# Side chains at a nanobody's interface with a Bacillota DNA-binding protein

The target is a DNA-binding protein from Bacillota, or possibly one domain of it.

Target sequence: MQNKLFLKTADICELLEVKQTLAYEIIGNLNKELEEQGYLTLRGKVPTKYFVKRFYGVEDTCEIPQEEGKEWFHA

Starting nanobody binder (numbered sequentially, not by an antibody scheme): EVQLVESGGGVVQPGGSLRLSCAASGFLILLYGMSWVRQAPGKGPEWVSSINPLRGRTYYADSVKGRFTISRDNSKNTLYLQMNSLRPEDTALYYCAREGPLDPRIFDKSSQGTLVTVSS

The two are predicted to dock like this:
Amino acid sequence: MQNKLFLKTADICELLEVKQTLAYEIIGNLNKELEEQGYLTLRGKVPTKYFVKRFYGVEDTCEIPQEEGKEWFHA
Amino acid sequence: EVQLVESGGGVVQPGGSLRLSCAASGFLILLYGMSWVRQAPGKGPEWVSSINPLRGRTYYADSVKGRFTISRDNSKNTLYLQMNSLRPEDTALYYCAREGPLDPRIFDKSSQGTLVTVSS
Repeated sequence: MQNKLFLKTADICELLEVKQTLAYEIIGNLNKELEEQGYLTLRGKVPTKYFVKRFYGVEDTCEIPQEEGKEWFHA
Repeated sequence: EVQLVESGGGVVQPGGSLRLSCAASGFLILLYGMSWVRQAPGKGPEWVSSINPLRGRTYYADSVKGRFTISRDNSKNTLYLQMNSLRPEDTALYYCAREGPLDPRIFDKSSQGTLVTVSS
């Protein structure tokens, strides 16, 4: 019971160290991604699981990719 | 609509500098991995540099390390590539690309490109 189901603007401000206006815009961007995948969203809130999934695999300690060429233009 | 529009290309002498810009619209650049890619005449695409989402750790191809700097300005939603100590082999069409939000190994959007020519 330690995880919130949703993150609000104040949570984003704390987690990403951004001001409230940018935090609201971030939530809007993430919800647009979710809507494009067919999910319903709540204005001003983003599911905690989506935030973690979206940014969990981008670790600042990750090594530079072993392969120099990335896949181009794949969705 | 997601768009990437680049600018800043041109002709410069060896040893010179240029700064490329890539203005993003339709998404927050802070939330995506972004890359610069170049393509010399008659060759395939070559990855140049990337910046991660959020904290913005940067990565460079060996051929440009120490000469090029990737950066972004979140308030202008714009990605930059500062190119110093330019060499004739840096001549190419340069474009910016956005990494897929769920798969950073895939580029899902790119700009059309701006030509950089380094010649005597």

None of these binders has been made or assayed, so every structure and effect on binding is a prediction.

## 1. Gly56→Ser

The binder's Gly56 has no lasting contact with the target, so what does Gly56→Ser do? The substitution is predicted to be harmful, and no reliable binding arrangement emerges. Contacts do not explain this; perhaps the loop needs glycine's backbone freedom.

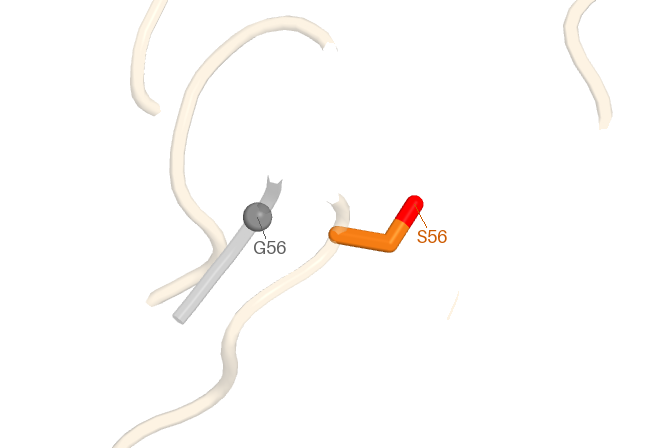
Gly56→Ser, with the old residue gray and the new one orange; target residues, blue in other close-ups, are too distant to appear. Each close-up shows one of several predicted models, with close polar atoms joined by dashes; a bond that most other predictions lack is treated as absent in the text.

## 2. Leu31→Trp

The binder's Leu31 rests against target Ile26, Asn29 and Phe55, and its backbone hydrogen-bonds to Arg54. How does Leu31→Trp fare? It is predicted to be very harmful. The binder cannot be placed with confidence, possibly because tryptophan is too bulky for this largely hydrophobic patch.

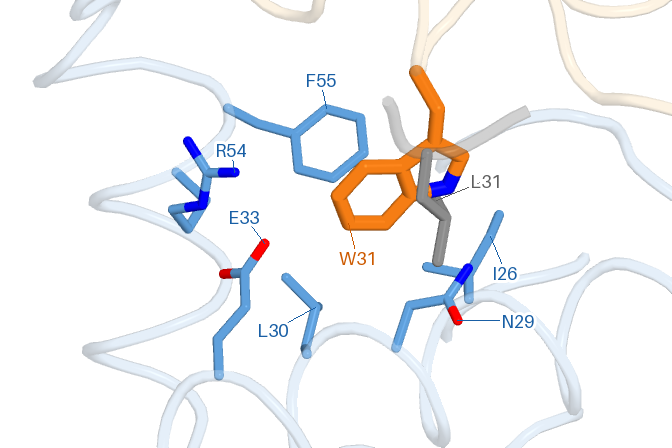
Leu31→Trp among target Ile26, Asn29, Arg54 and Phe55.

## 3. Leu31→Ile

What about Leu31→Ile, against the same patch? This is predicted to be helpful and gives the best design so far. Isoleucine keeps leucine's contacts. Binder Leu30, Leu102 and Ile106 gain contact with target Leu22, Arg54 and Phe73, respectively, while binder Leu28 stops packing against Asn29. A differently branched side chain of equal size may seat the surrounding loops better.

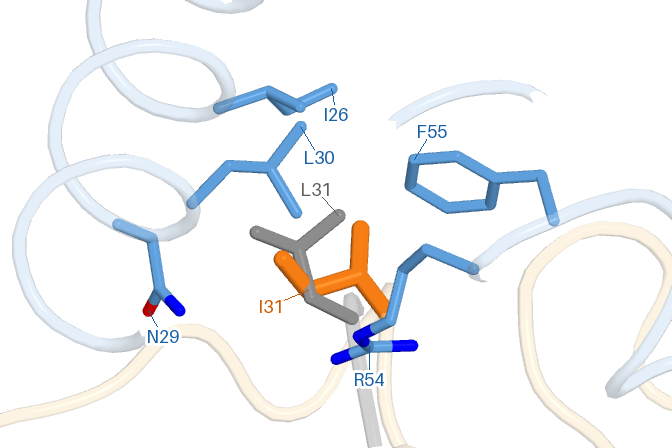
Leu31→Ile among target Ile26, Asn29, Arg54 and Phe55.

## 4. Arg55→Asn

With Ile31 carried forward, binder Arg55 forms a salt bridge with target Glu59. What follows from Arg55→Asn? It is predicted to be harmful. The complex becomes uncertain, plausibly because short, neutral asparagine cannot replace the charge pair.

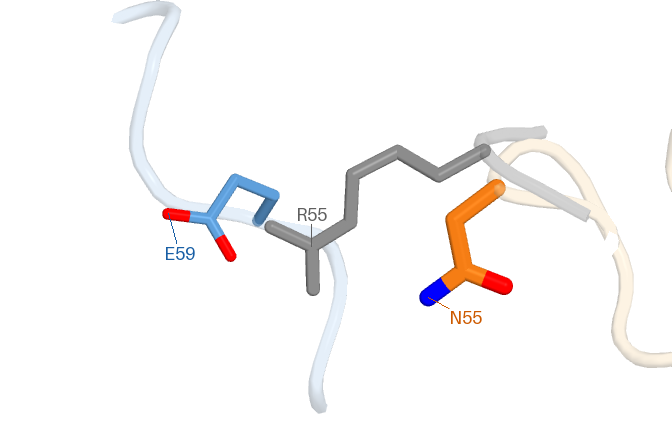
Arg55→Asn beside target Glu59.

## 5. Asp108→Val

Binder Asp108 only grazes target Phe73. What is the effect of Asp108→Val? The substitution is predicted to be strongly harmful, leaving no dependable placement. So faint a contact hardly accounts for this; aspartate may instead support its own loop's shape.

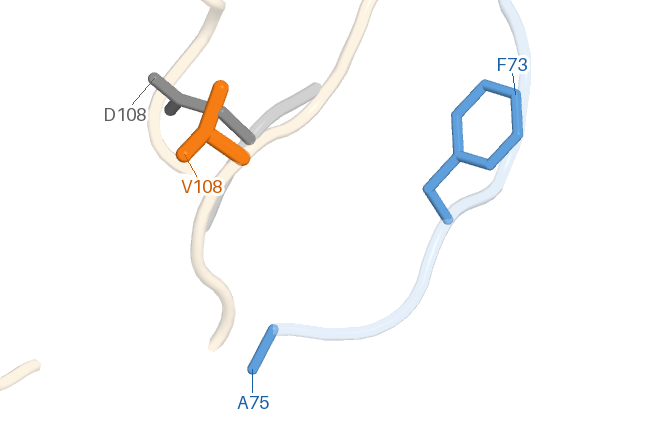
Asp108→Val near target Phe73 and Ala75.

## 6. Phe107→Tyr

Binder Phe107 lies against target Lys70 and Trp72 and shares a backbone hydrogen bond with Glu71. What happens when Phe107→Tyr adds a hydroxyl? The change is predicted to be helpful, and Tyr107 joins Ile31 in the best design so far. The binder repositions, Tyr107 has no persistent target partner, and binder Val37 leaves Trp72. These contacts do not explain the gain, which may come from the new orientation.

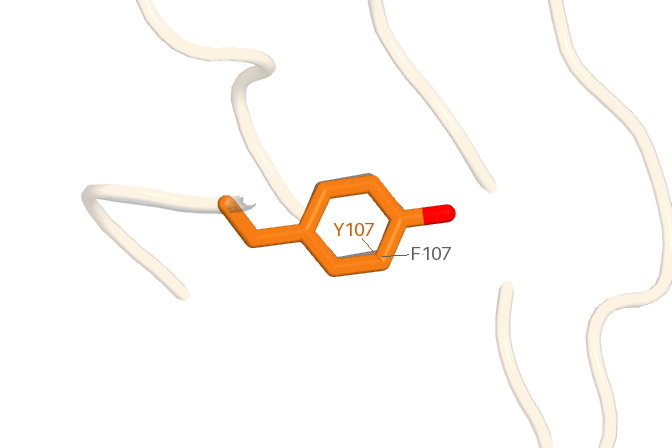
Phe107→Tyr, with the earlier binder overlaid on the new pose and no target residue near enough to draw.

## 7. Pro101→Gln

Binder Pro101 now sits against target Glu33 and Arg54. How does Pro101→Gln compare? It is predicted to be severely harmful, with no convincing complex. Proline's ring probably supplies both a compact packing surface and loop stiffness, which glutamine lacks.

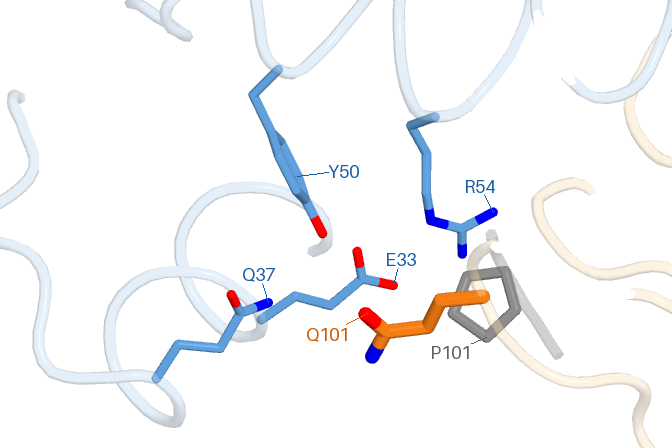
Pro101→Gln with target Glu33, Gln37, Tyr50 and Arg54.

## 8. Phe27→Asn

What does Phe27→Asn do, given that binder Phe27 merely brushes target Asn29? The prediction is that it is very harmful. Asn27 keeps that faint contact, but the binder shifts: its Val37 and Pro53 meet target Trp72 and Val58, and its Tyr107 forms a backbone hydrogen bond with Phe73. Added contacts need not mean a better design, and phenylalanine may matter for bracing the binder's loop.

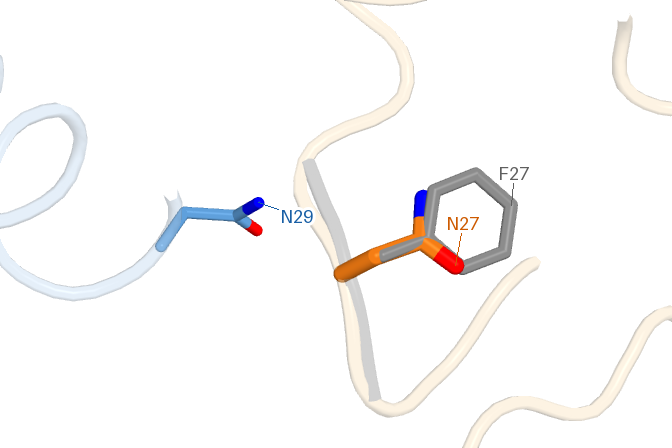
Phe27→Asn near target Asn29, overlaid in the new pose.

## 9. Tyr32→Phe

Binder Tyr32 hydrogen-bonds to target Asn29 and Glu33 and also leans on Glu33. What comes of removing its hydroxyl through Tyr32→Phe? This is predicted to be harmful. Phe32 only skims Glu33 and Arg54, binder Pro101 loses Glu33, and binder Leu28 trades its backbone hydrogen bond to Asn29 for packing. The hydroxyl seems to organize this polar region.

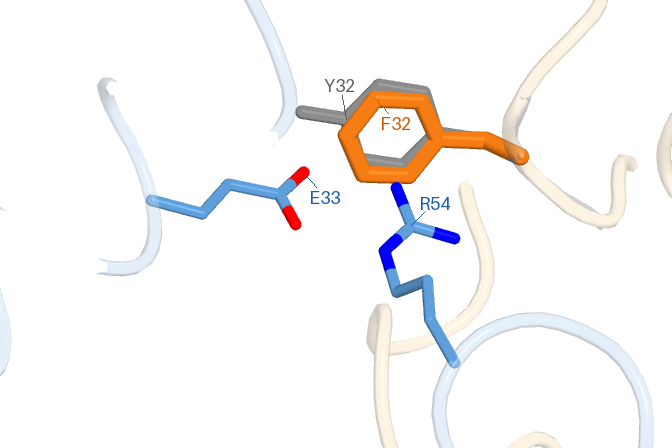
Tyr32→Phe near target Glu33 and Arg54, overlaid in the new pose.

## 10. Tyr32→Leu

And if Tyr32→Leu replaces that same partner of target Asn29 and Glu33? Leucine is predicted to be very harmful relative to the best design so far, and the binder's placement becomes unclear. Losing the ring as well as the hydroxyl appears to cost more than losing the hydroxyl alone.

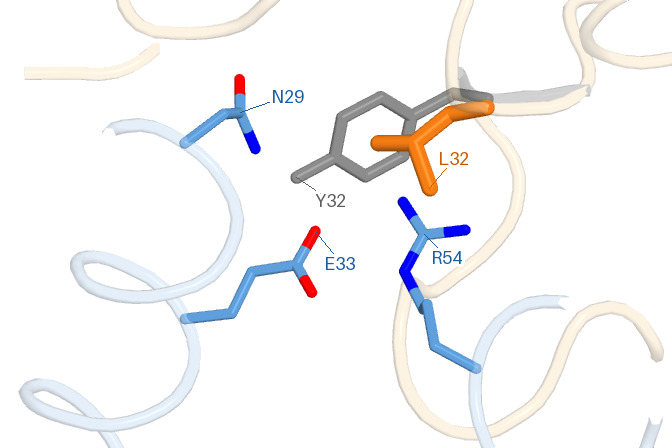
Tyr32→Leu, overlaid on the earlier design's pose, with target Asn29, Glu33 and Arg54.

## 11. Ile31→Gly

Binder Ile31 nestles against target Ile26, Asn29 and Phe55, with a backbone hydrogen bond to Arg54. Where does Ile31→Gly lead? It is predicted to be highly harmful, yielding no trustworthy arrangement. Glycine presumably leaves the patch unfilled and loosens the loop. Together with the tryptophan design, this suggests a site sized for a medium aliphatic side chain.

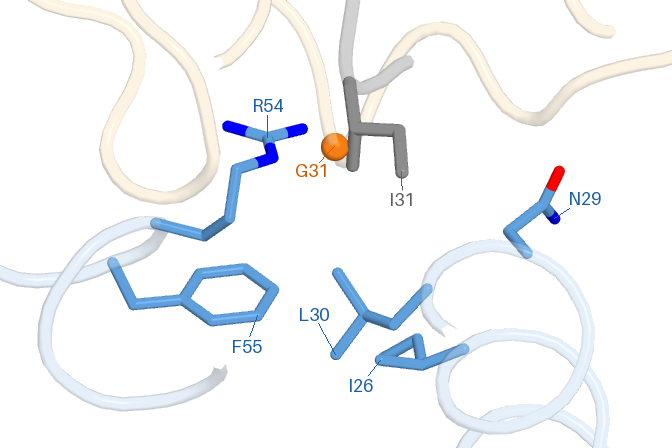
Ile31→Gly among target Ile26, Asn29, Arg54 and Phe55.

## 12. Phe27→Thr

How does Phe27→Thr play out where the binder lightly touches target Asn29? Threonine is predicted to be strongly harmful. The light touch remains, but the binder moves and its Pro104 meets target Thr61. Like asparagine, threonine may be unable to give the ring's structural support.

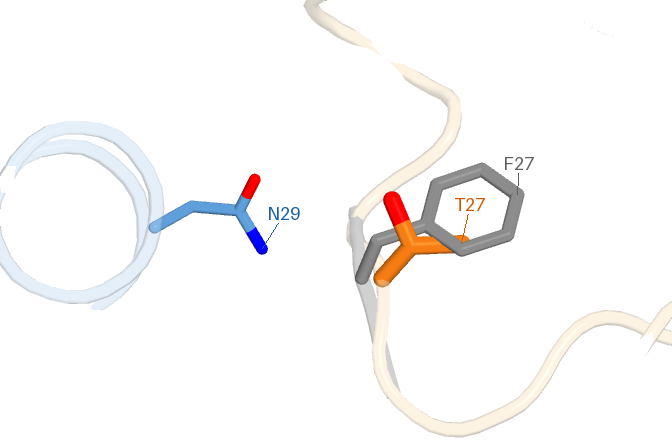
Phe27→Thr near target Asn29, overlaid in the new pose.

## 13. Phe27→Leu

What if Phe27→Leu puts another hydrophobic residue at this glancing contact with target Asn29? It too is predicted to be very harmful, and no clear binding mode results. Hydrophobicity alone seems insufficient; the size or flatness of the ring may be what counts.

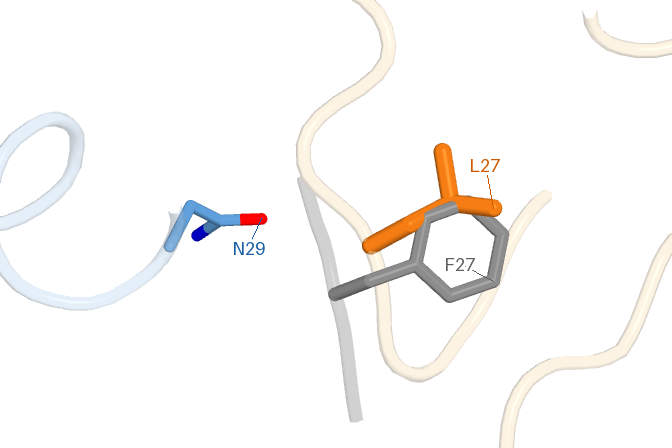
Phe27→Leu near target Asn29.

## 14. Pro53→Leu

Binder Pro53 presses against target Phe73. What does Pro53→Leu bring? The substitution is predicted to be helpful and enters the best design so far, alongside Ile31 and Tyr107. Leu53 contacts target Phe55 and Trp72, although binder Leu54 gives up target Leu16. Leucine's longer reach may let it bridge the aromatic residues of a target helix and loop.

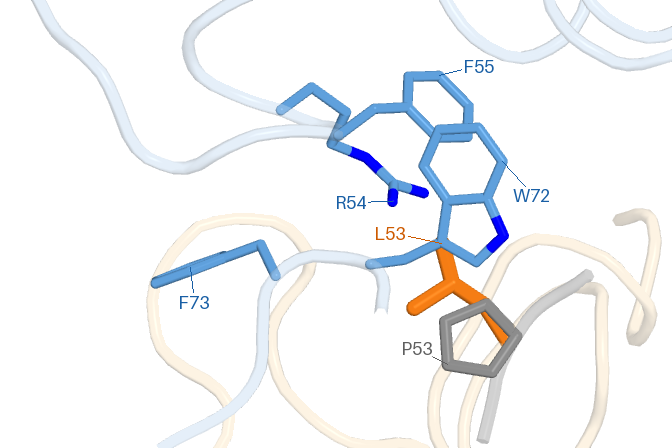
Pro53→Leu with target Arg54, Phe55, Trp72 and Phe73.

## 15. Leu54→Trp

Next door, binder Leu54 also rests on target Phe55 and Trp72. How does the design respond to Leu54→Trp? The larger residue is predicted to be severely harmful. The binder shifts, and Trp54 meets target Leu16, Val18 and Ile26. Binder Leu28 gains packing with Asn29, and binder Arg55 a salt bridge with Glu59. However, binder Ile31, Leu53 and Pro101 lose Ile26, Phe55 and Glu33, respectively. Making room for tryptophan apparently disrupts more valuable packing.

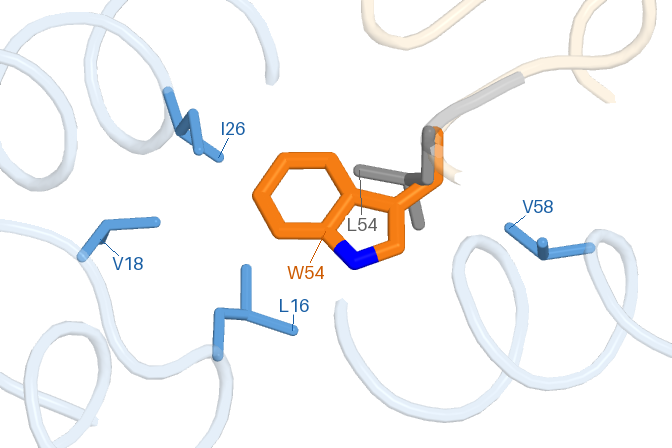
Leu54→Trp with target Leu16, Val18, Ile26 and Val58, overlaid in the new pose.

## 16. Asn52→Phe

Binder Asn52 makes marginal contact with target Trp72, Phe73 and His74. What is the result of Asn52→Phe? It is predicted to be harmful. Phe52 only just reaches target Val58 and Glu59 instead, so the ring may add bulk without useful packing.

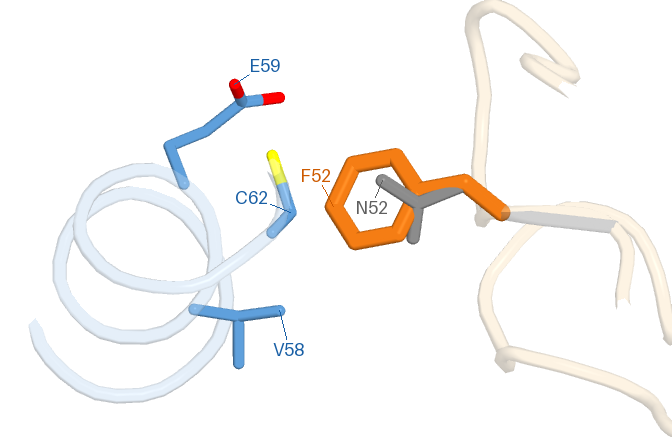
Asn52→Phe with target Val58, Glu59 and Cys62, overlaid in the new pose.

## What this target wants from a binder

The best design overall carries Leu31→Ile, Pro53→Leu and Phe107→Tyr: EVQLVESGGGVVQPGGSLRLSCAASGFLILIYGMSWVRQAPGKGPEWVSSINLLRGRTYYADSVKGRFTISRDNSKNTLYLQMNSLRPEDTALYYCAREGPLDPRIYDKSSQGTLVTVSS

It is predicted to be far better than the start, with moderate confidence in its modelled interface.

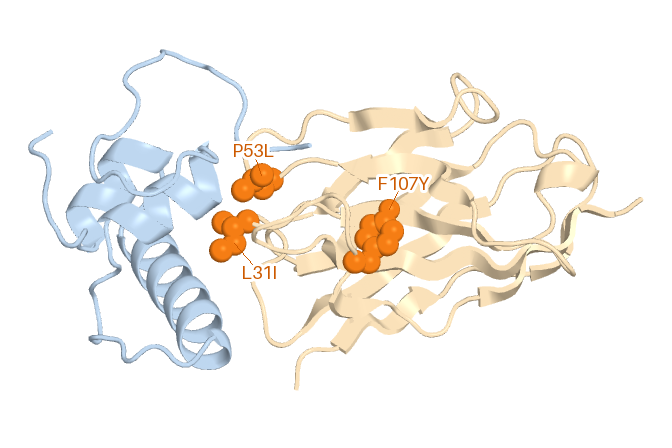
The final complex, with the target pale blue, the binder pale orange and side chains that differ from the start as orange spheres.

Against the target's helices, the predictions favor a medium aliphatic residue at binder position 31, preferably isoleucine, to cover Ile26 and Phe55. They favor tyrosine at 32 to hydrogen-bond with Asn29 and Glu33, and proline at 101 against Glu33 and Arg54. Leucines at 53 and 54 suit target Phe55 and Trp72. Binder Leu28, Leu30, Leu102 and Pro104 extend the packing, and binder Glu1 and Arg57 form salt bridges with Lys32 and Glu71, though none of these is varied here.

Positions with little target contact also matter: the predictions prefer Phe27, Asn52, Gly56, Tyr107 and Asp108 in the binder to the alternatives tried. They likewise prefer arginine to asparagine at 55, where it finally hydrogen-bonds to the backbone of target Lys70. They argue against tryptophan at 31 or 54, glycine at 31, glutamine at 101, and removing the ring at 27 or the hydroxyl at 32.